The target is large ribosomal subunit protein eL33 from Candidatus Altarchaeales.

Target sequence: MKGKIVNYRGGKRTQYSNQMVVSLSESKNKDDAVKLIGSKVEWKTETDKKIAGKVSRAHGNNGCVLARFNRGLPGQSLGTDVEITGKGN

Starting minibinder sequence: MSKEELMNAMKNMMEIVIDMMKEGEGPIDEIRDDIDFLRELLQDNPQYRKEIEKSIKEHMEILMMLQ

All structures and binding effects here are computed, and would need experiments to confirm them.

## Step 1

Is the P27A+D33E variant predicted to be a poorer binder than the starting design?

No, it is a better binder in the model and becomes the working design. In helix 2, E33 keeps the salt bridges D33 makes with target R9 and R57. Binder E30 now pairs with those arginines too, although binder D19 loses target K54. Position 27 has no steady contact either way, but alanine may suit the helix better than proline. Either edit could be responsible.

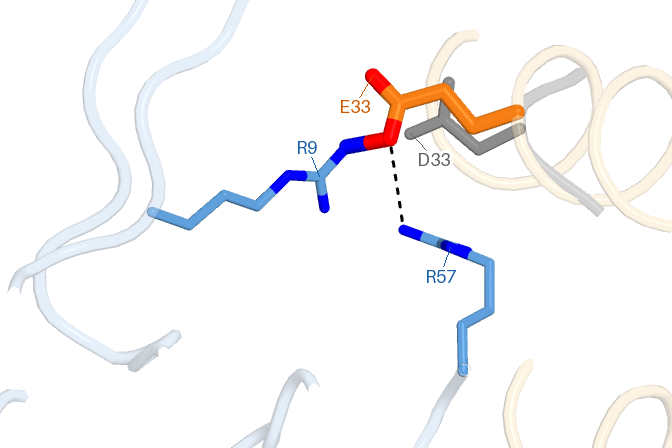
D33E beside target R9 and R57, with the old side chain gray, the new one orange and target residues blue. Dashes in these pictures mark polar contacts in a single prediction; some don't hold up in repeat predictions, and the text doesn't count them.

## Step 2

Does E5T+F37Q hurt predicted binding?

No, it is expected to help, and both edits join the working design. T5 in helix 1 rests against target K35, as E5 does. Q37 gives up the ring's contact with target I37, but stays against R57 and A58 and adds a hydrogen bond to the A58 backbone. Binder D19 regains target K54. The new hydrogen bond plausibly contributes, though neither edit is isolated.

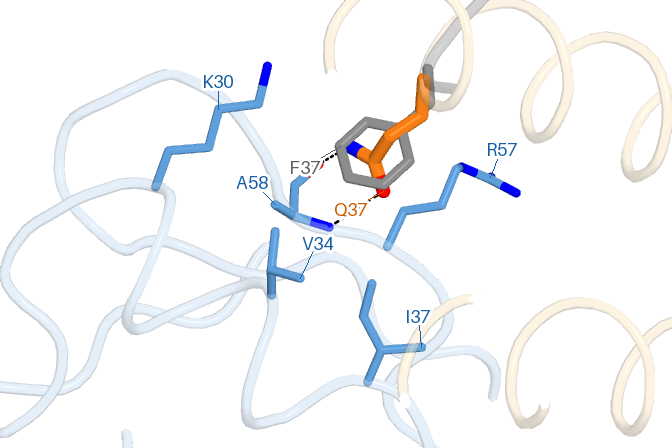
F37Q among target K30, V34, I37, R57 and A58.

## Step 3

Suppose L41K is introduced into the working design. What happens to binding?

It likely weakens greatly, and the edit is dropped. L41 in helix 2 only grazes target V34, yet with lysine the binder cannot be placed reliably. Leucine may support the binder's own fold in a spot that tolerates charge poorly.

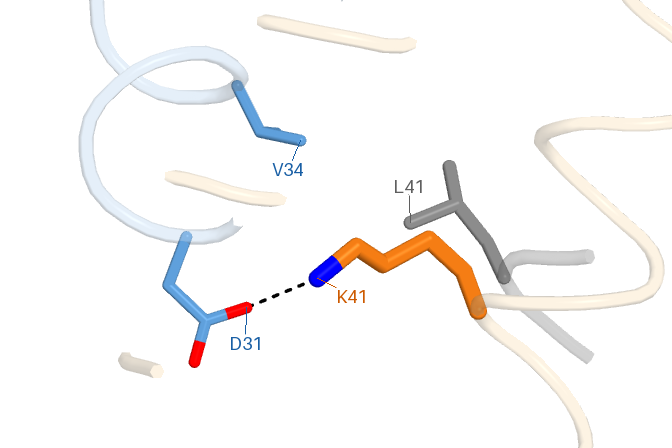
L41K near target D31 and V34.

## Step 4

What does N12Y+D34Y mean for target engagement?

Engagement is probably weaker, so neither edit stays. Y12 lies against target I37, G38 and K87 but lacks asparagine's hydrogen bond to the I37 backbone. Y34 trades a salt bridge with target R57 for packing there and on S56, whose backbone it hydrogen-bonds. Binder A9, I16 and Q37 lose contacts, suggesting that the bulky rings disturb the fit.

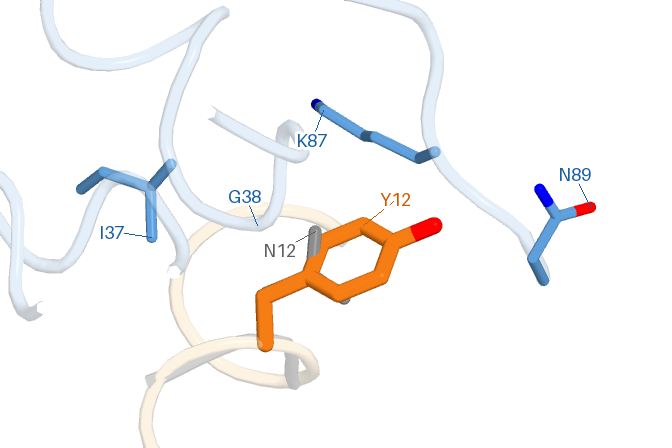
N12Y beside target I37, G38, K87 and N89.

## Step 5

Is the N12I+E40M variant a poorer binder than the working design?

Yes, it is predicted to be far poorer and is discarded. Isoleucine's side chain cannot reproduce N12's hydrogen bond to the target I37 backbone, nor can methionine replace E40's salt bridge with target K30. Either loss could matter, but there is no trustworthy bound structure to inspect.

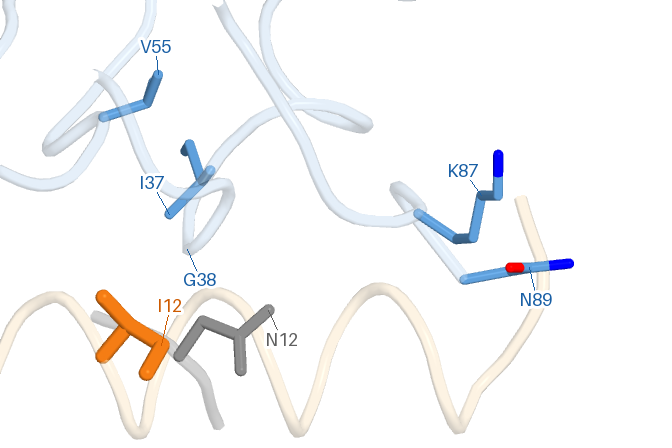
N12I near target I37, G38 and V55.

## Step 6

Does A9T harm binding to the target?

Yes, predicted binding suffers badly, so alanine stays. T9 in helix 1 still touches target I37 and adds a hydrogen bond to N89. Elsewhere, binder E33 shifts its arginine contacts and Q37 stops packing against target A58. The branched side chain may be too large for this spot.

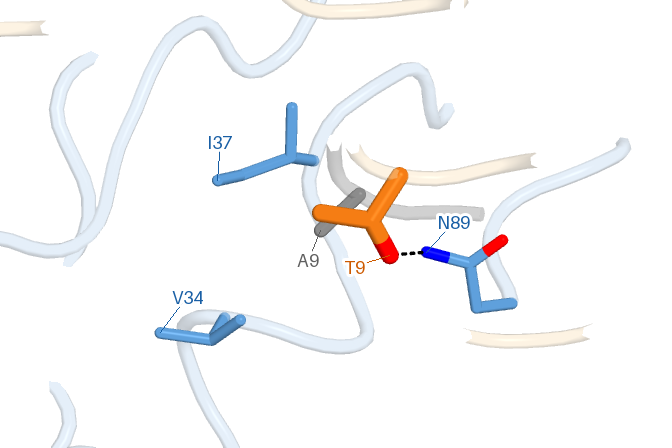
A9T beside target V34, I37 and N89.

## Step 7

If the binder receives Q37F+D44G, how does binding respond?

It probably weakens, and the pair is set aside. F37 recovers contact with target I37 but forfeits the hydrogen bond to the A58 backbone. G44 loses the salt bridge to target K30, and binder D19 its bridge to K54. This agrees with step 2 in favoring glutamine, though glycine could also loosen helix 2.

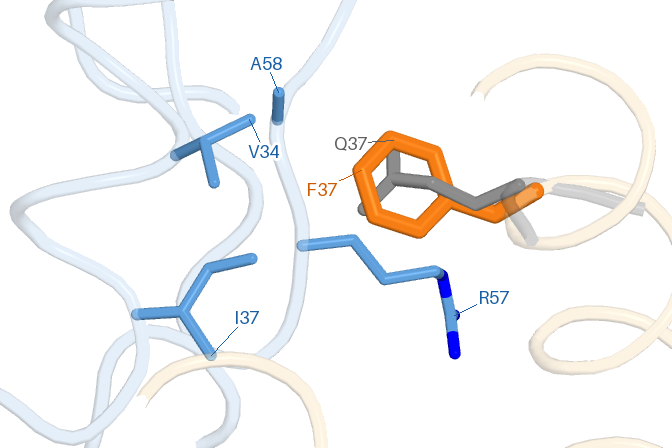
Q37F among target V34, I37, R57 and A58.

## Step 8

What consequence would you predict for N8T+E40W?

Weaker engagement is likely, and the working design stands. N8 has no steady contact, and T8 merely brushes target K87. W40 leans on target K30 but cannot pair with its charge as glutamate does. That may contribute, as may the lost contacts of binder I16 and D19 with target K54, and of binder Q37 with A58.

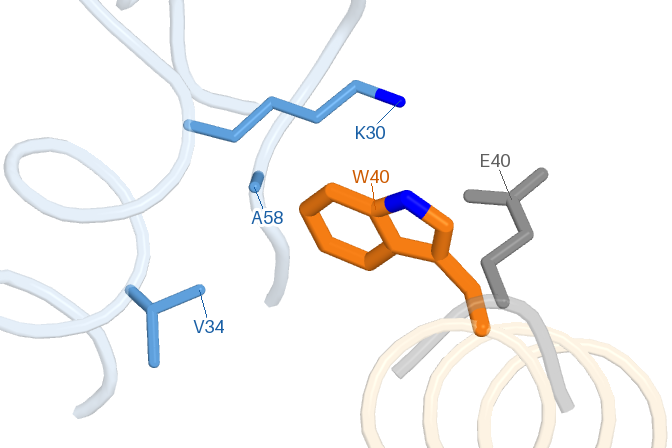
E40W near target K30, V34 and A58.

## Step 9

Does I16L make a poorer binder than the working design?

Yes, the prediction is poorer, so isoleucine remains. Both side chains reach from helix 1 to target K54 and S56, so local contacts do not explain the result. Farther away, binder Q37 loses its packing against target A58, while binder E33 gains a salt bridge with R57.

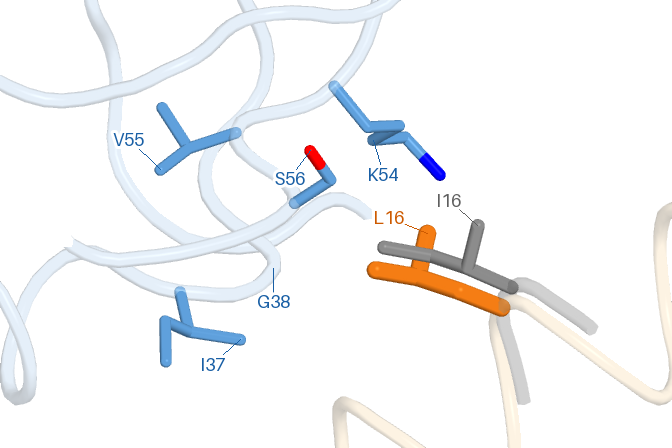
I16L beside target K54, V55 and S56.

## Step 10

Would D29E+Q37Y cost the binder any affinity?

Yes, computed binding suffers severely, and both edits are dropped. Position 29 skims target Y16 with either acid. Y37 keeps a hydrogen bond to the target A58 backbone, but its packing moves from A58 to I37. Binder M13, I16 and E33 lose packing contacts, perhaps because the large ring displaces the helices.

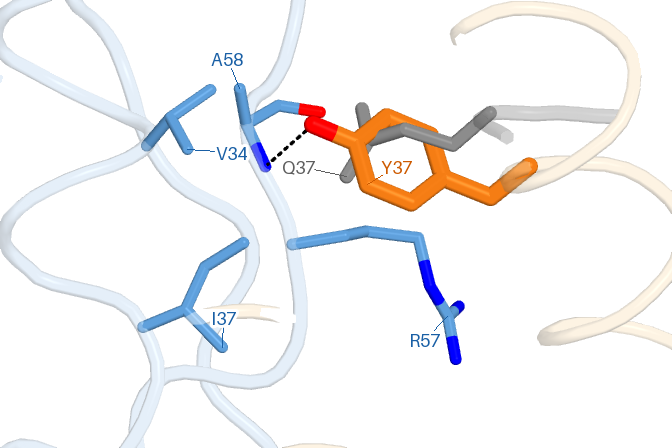
Q37Y among target V34, I37, R57 and A58.

## Step 11

Suppose E33V enters the binder. What becomes of binding?

It probably weakens sharply, so glutamate is kept. E33 lies along target R9 and R57 and forms a salt bridge with R9, whereas V33 touches only R57. This single edit suggests that the arginine patch favors a long, acidic partner.

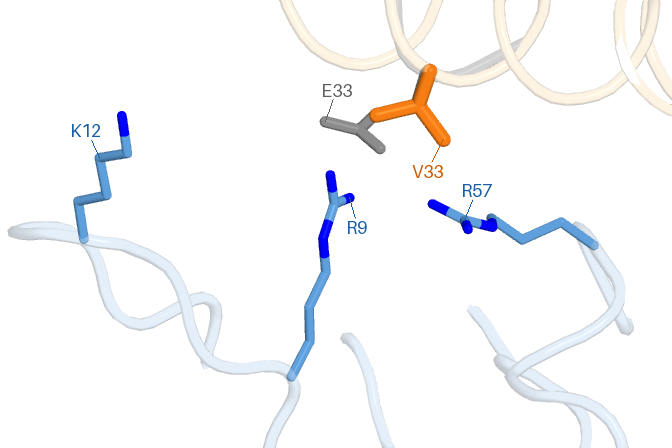
E33V near target R9, K12 and R57.

## Step 12

How does E15K+D29S affect target engagement?

There is probably little change, and the edits are not carried forward. E15 has no stable contact, while K15 puts a positive charge near target K54, which loses its contacts with binder I16 and D19. Position 29 stays marginal, with serine brushing target R9 as well as Y16. The K54 contacts appear dispensable here.

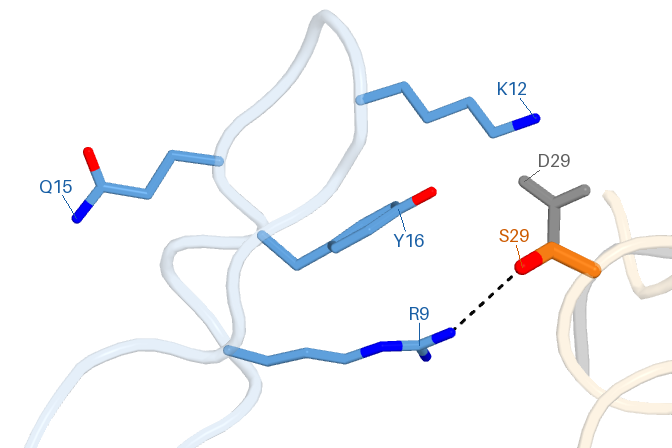
D29S near target R9, K12, Q15 and Y16.

## Step 13

Is the T5R+Q37M variant a weaker binder than the working design?

Yes, it is predicted to be much weaker and is rejected. No reliable binding arrangement emerges. Arginine might repel target K35, which T5 touches, and methionine cannot donate Q37's hydrogen bond to the target A58 backbone.

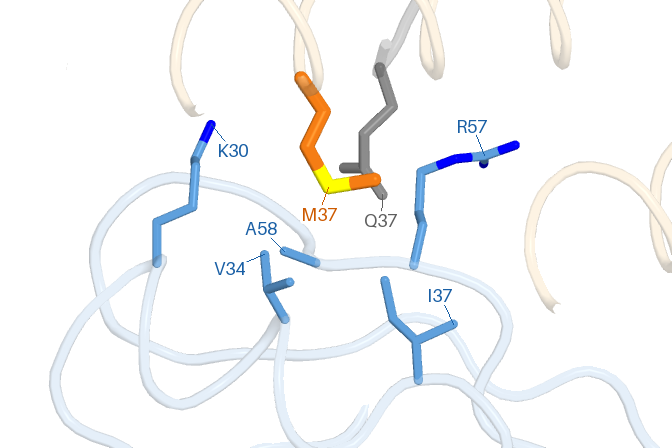
Q37M among target K30, V34, I37, R57 and A58.

## Step 14

Does D29W+Q37Y impair binding?

Yes, modelled binding falls steeply, and neither edit is kept. W29 exchanges a glancing contact with target Y16 for packing against R9. Y37 still meets target R57 and A58 but lacks the backbone hydrogen bond. Since the step 10 variant keeps that bond and also fares badly, tyrosine's bulk is the likelier common cause.

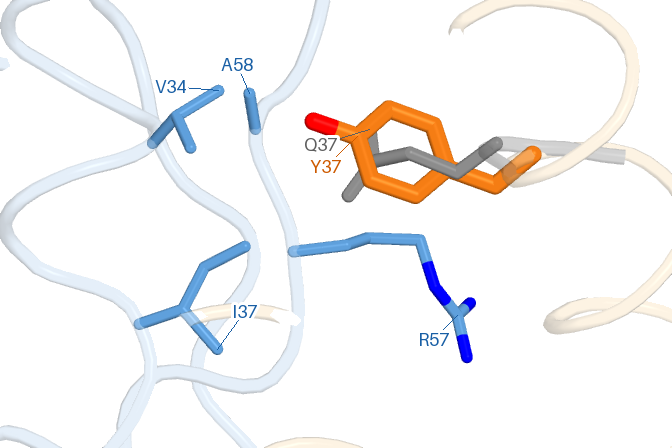
Q37Y beside target V34, I37, R57 and A58.

## Step 15

With N12H+E25K in place, what happens to binding?

Probably very little, and the working design is unchanged. H12 stays against target I37 and G38 and reaches K87, without N12's backbone hydrogen bond. Loop residue 25 moves its faint contact from target R68 to N70, and binder D19 loses target K54. The hydrogen bond from position 12 thus seems not to be essential.

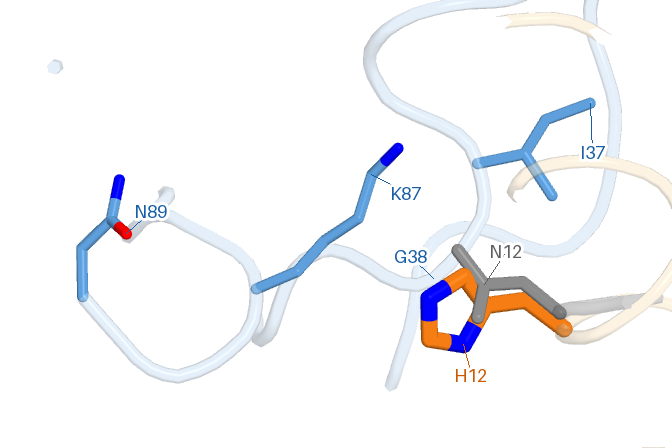
N12H beside target I37, G38, K87 and N89.

## Step 16

What is the expected effect of M1F+Q37Y on engagement?

It is probably far weaker, so the pair is discarded. F1 adds target D31 to methionine's contact with V34. Y37 gains target I37 but loses the hydrogen bond to A58, and binder E33 no longer lies against R57. Tyrosine's recurrence with different partner edits casts suspicion on it, although it is never tested alone.

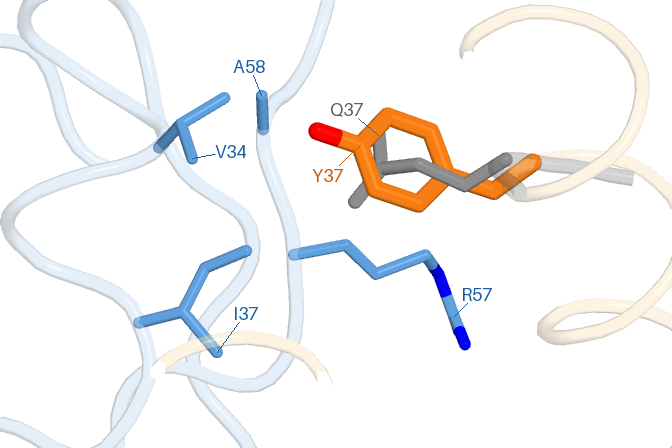
Q37Y with target V34, I37, R57 and A58.

## Step 17

Is M20W+E33D a poorer binder than the working design?

Yes, it is poorer in the model and is not retained. W20 in helix 1 meets target R68, as methionine does. The shorter D33 keeps the salt bridge to target R9 but loses packing along R9 and R57. Binder A9, I16 and E30 also lose contacts. Glutamate's reach may matter, as in step 1, though tryptophan could share the blame.

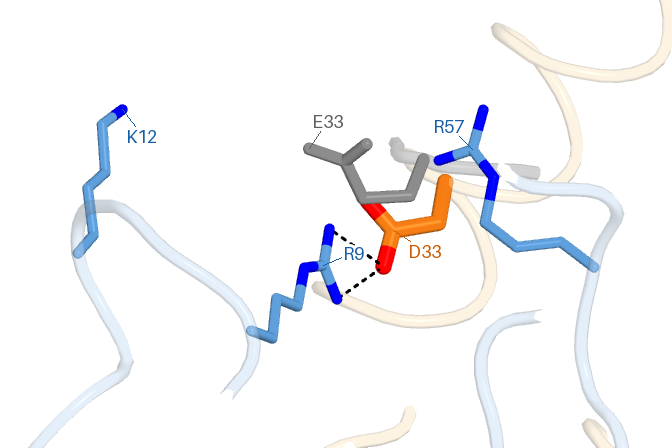
E33D near target R9, K12 and R57.

## Step 18

Does D34N hurt binding to the target?

No, it is predicted to help, and it joins the working design. N34 in helix 2 replaces a salt bridge to target R57 with a hydrogen bond, while binder D29 gains a salt bridge with target R9. With binder E30 and E33 already near R57, a neutral amide may ease crowding among negative charges.

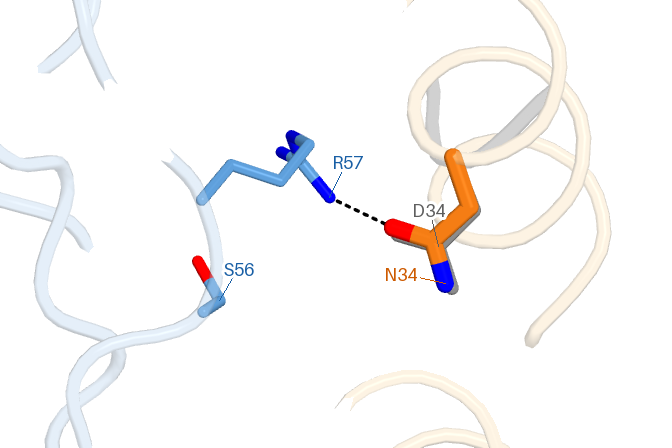
D34N beside target S56 and R57.

## Step 19

Suppose I16M+D29E is introduced. How does binding change?

It likely weakens greatly, and both edits are dropped. M16 adds target V55 to the contacts with K54 and S56. E29 keeps the salt bridge to target R9 and gains packing and a hydrogen bond with Y16, while binder E25 loses its bridge to target R68. These contacts do not readily explain so large a decline.

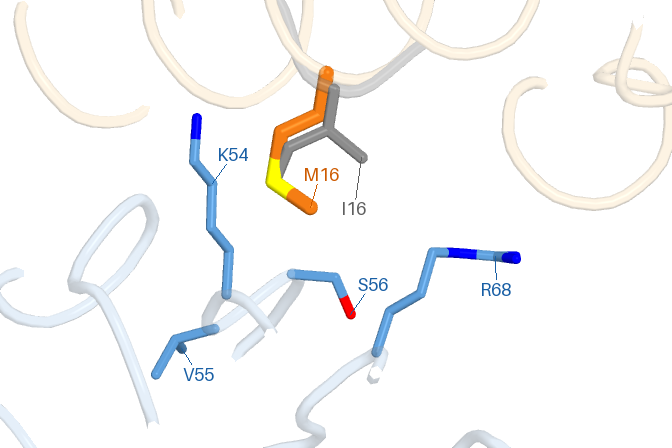
I16M beside target K54, V55, S56 and R68.

## What the predictions favor

The best design is that of step 18, carrying E5T+P27A+D33E+D34N+F37Q. It is predicted to bind far better than the start, with a confidently modelled interface.

Final sequence: MSKETLMNAMKNMMEIVIDMMKEGEGAIDEIRENIDQLRELLQDNPQYRKEIEKSIKEHMEILMMLQ

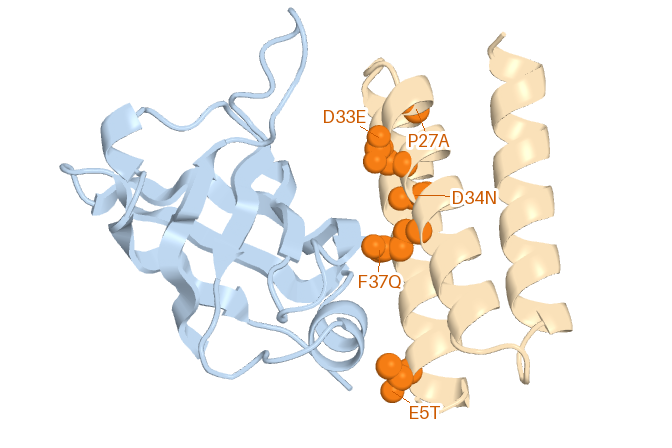
The final complex, with the target pale blue, the binder pale orange and changed side chains as orange spheres.

Along binder helix 1, the predictions favor closely fitting side chains. T5 meets target K35, A9, N12 and M13 gather around target I37, I16 lies on target K54 and S56, and M20 meets target R68. Alanine beats threonine at 9, and isoleucine beats leucine at 16. Position 12 appears to accept asparagine or histidine.

Along helix 2, they favor acids and amides facing the target's basic surface. Binder D29, E30 and the long E33 engage the patch of target R9, R57 and R68, with neutral N34 alongside. Binder Q37 hydrogen-bonds to the target A58 backbone, and E40 pairs with target K30.

The predictions argue against valine at binder position 33 and lysine at 41 and, less directly because the edits come in pairs, against aromatic residues or methionine at 37 and removal of the acid at 40. Added contacts alone are a poor guide, since several variants that gain them are predicted to bind worse.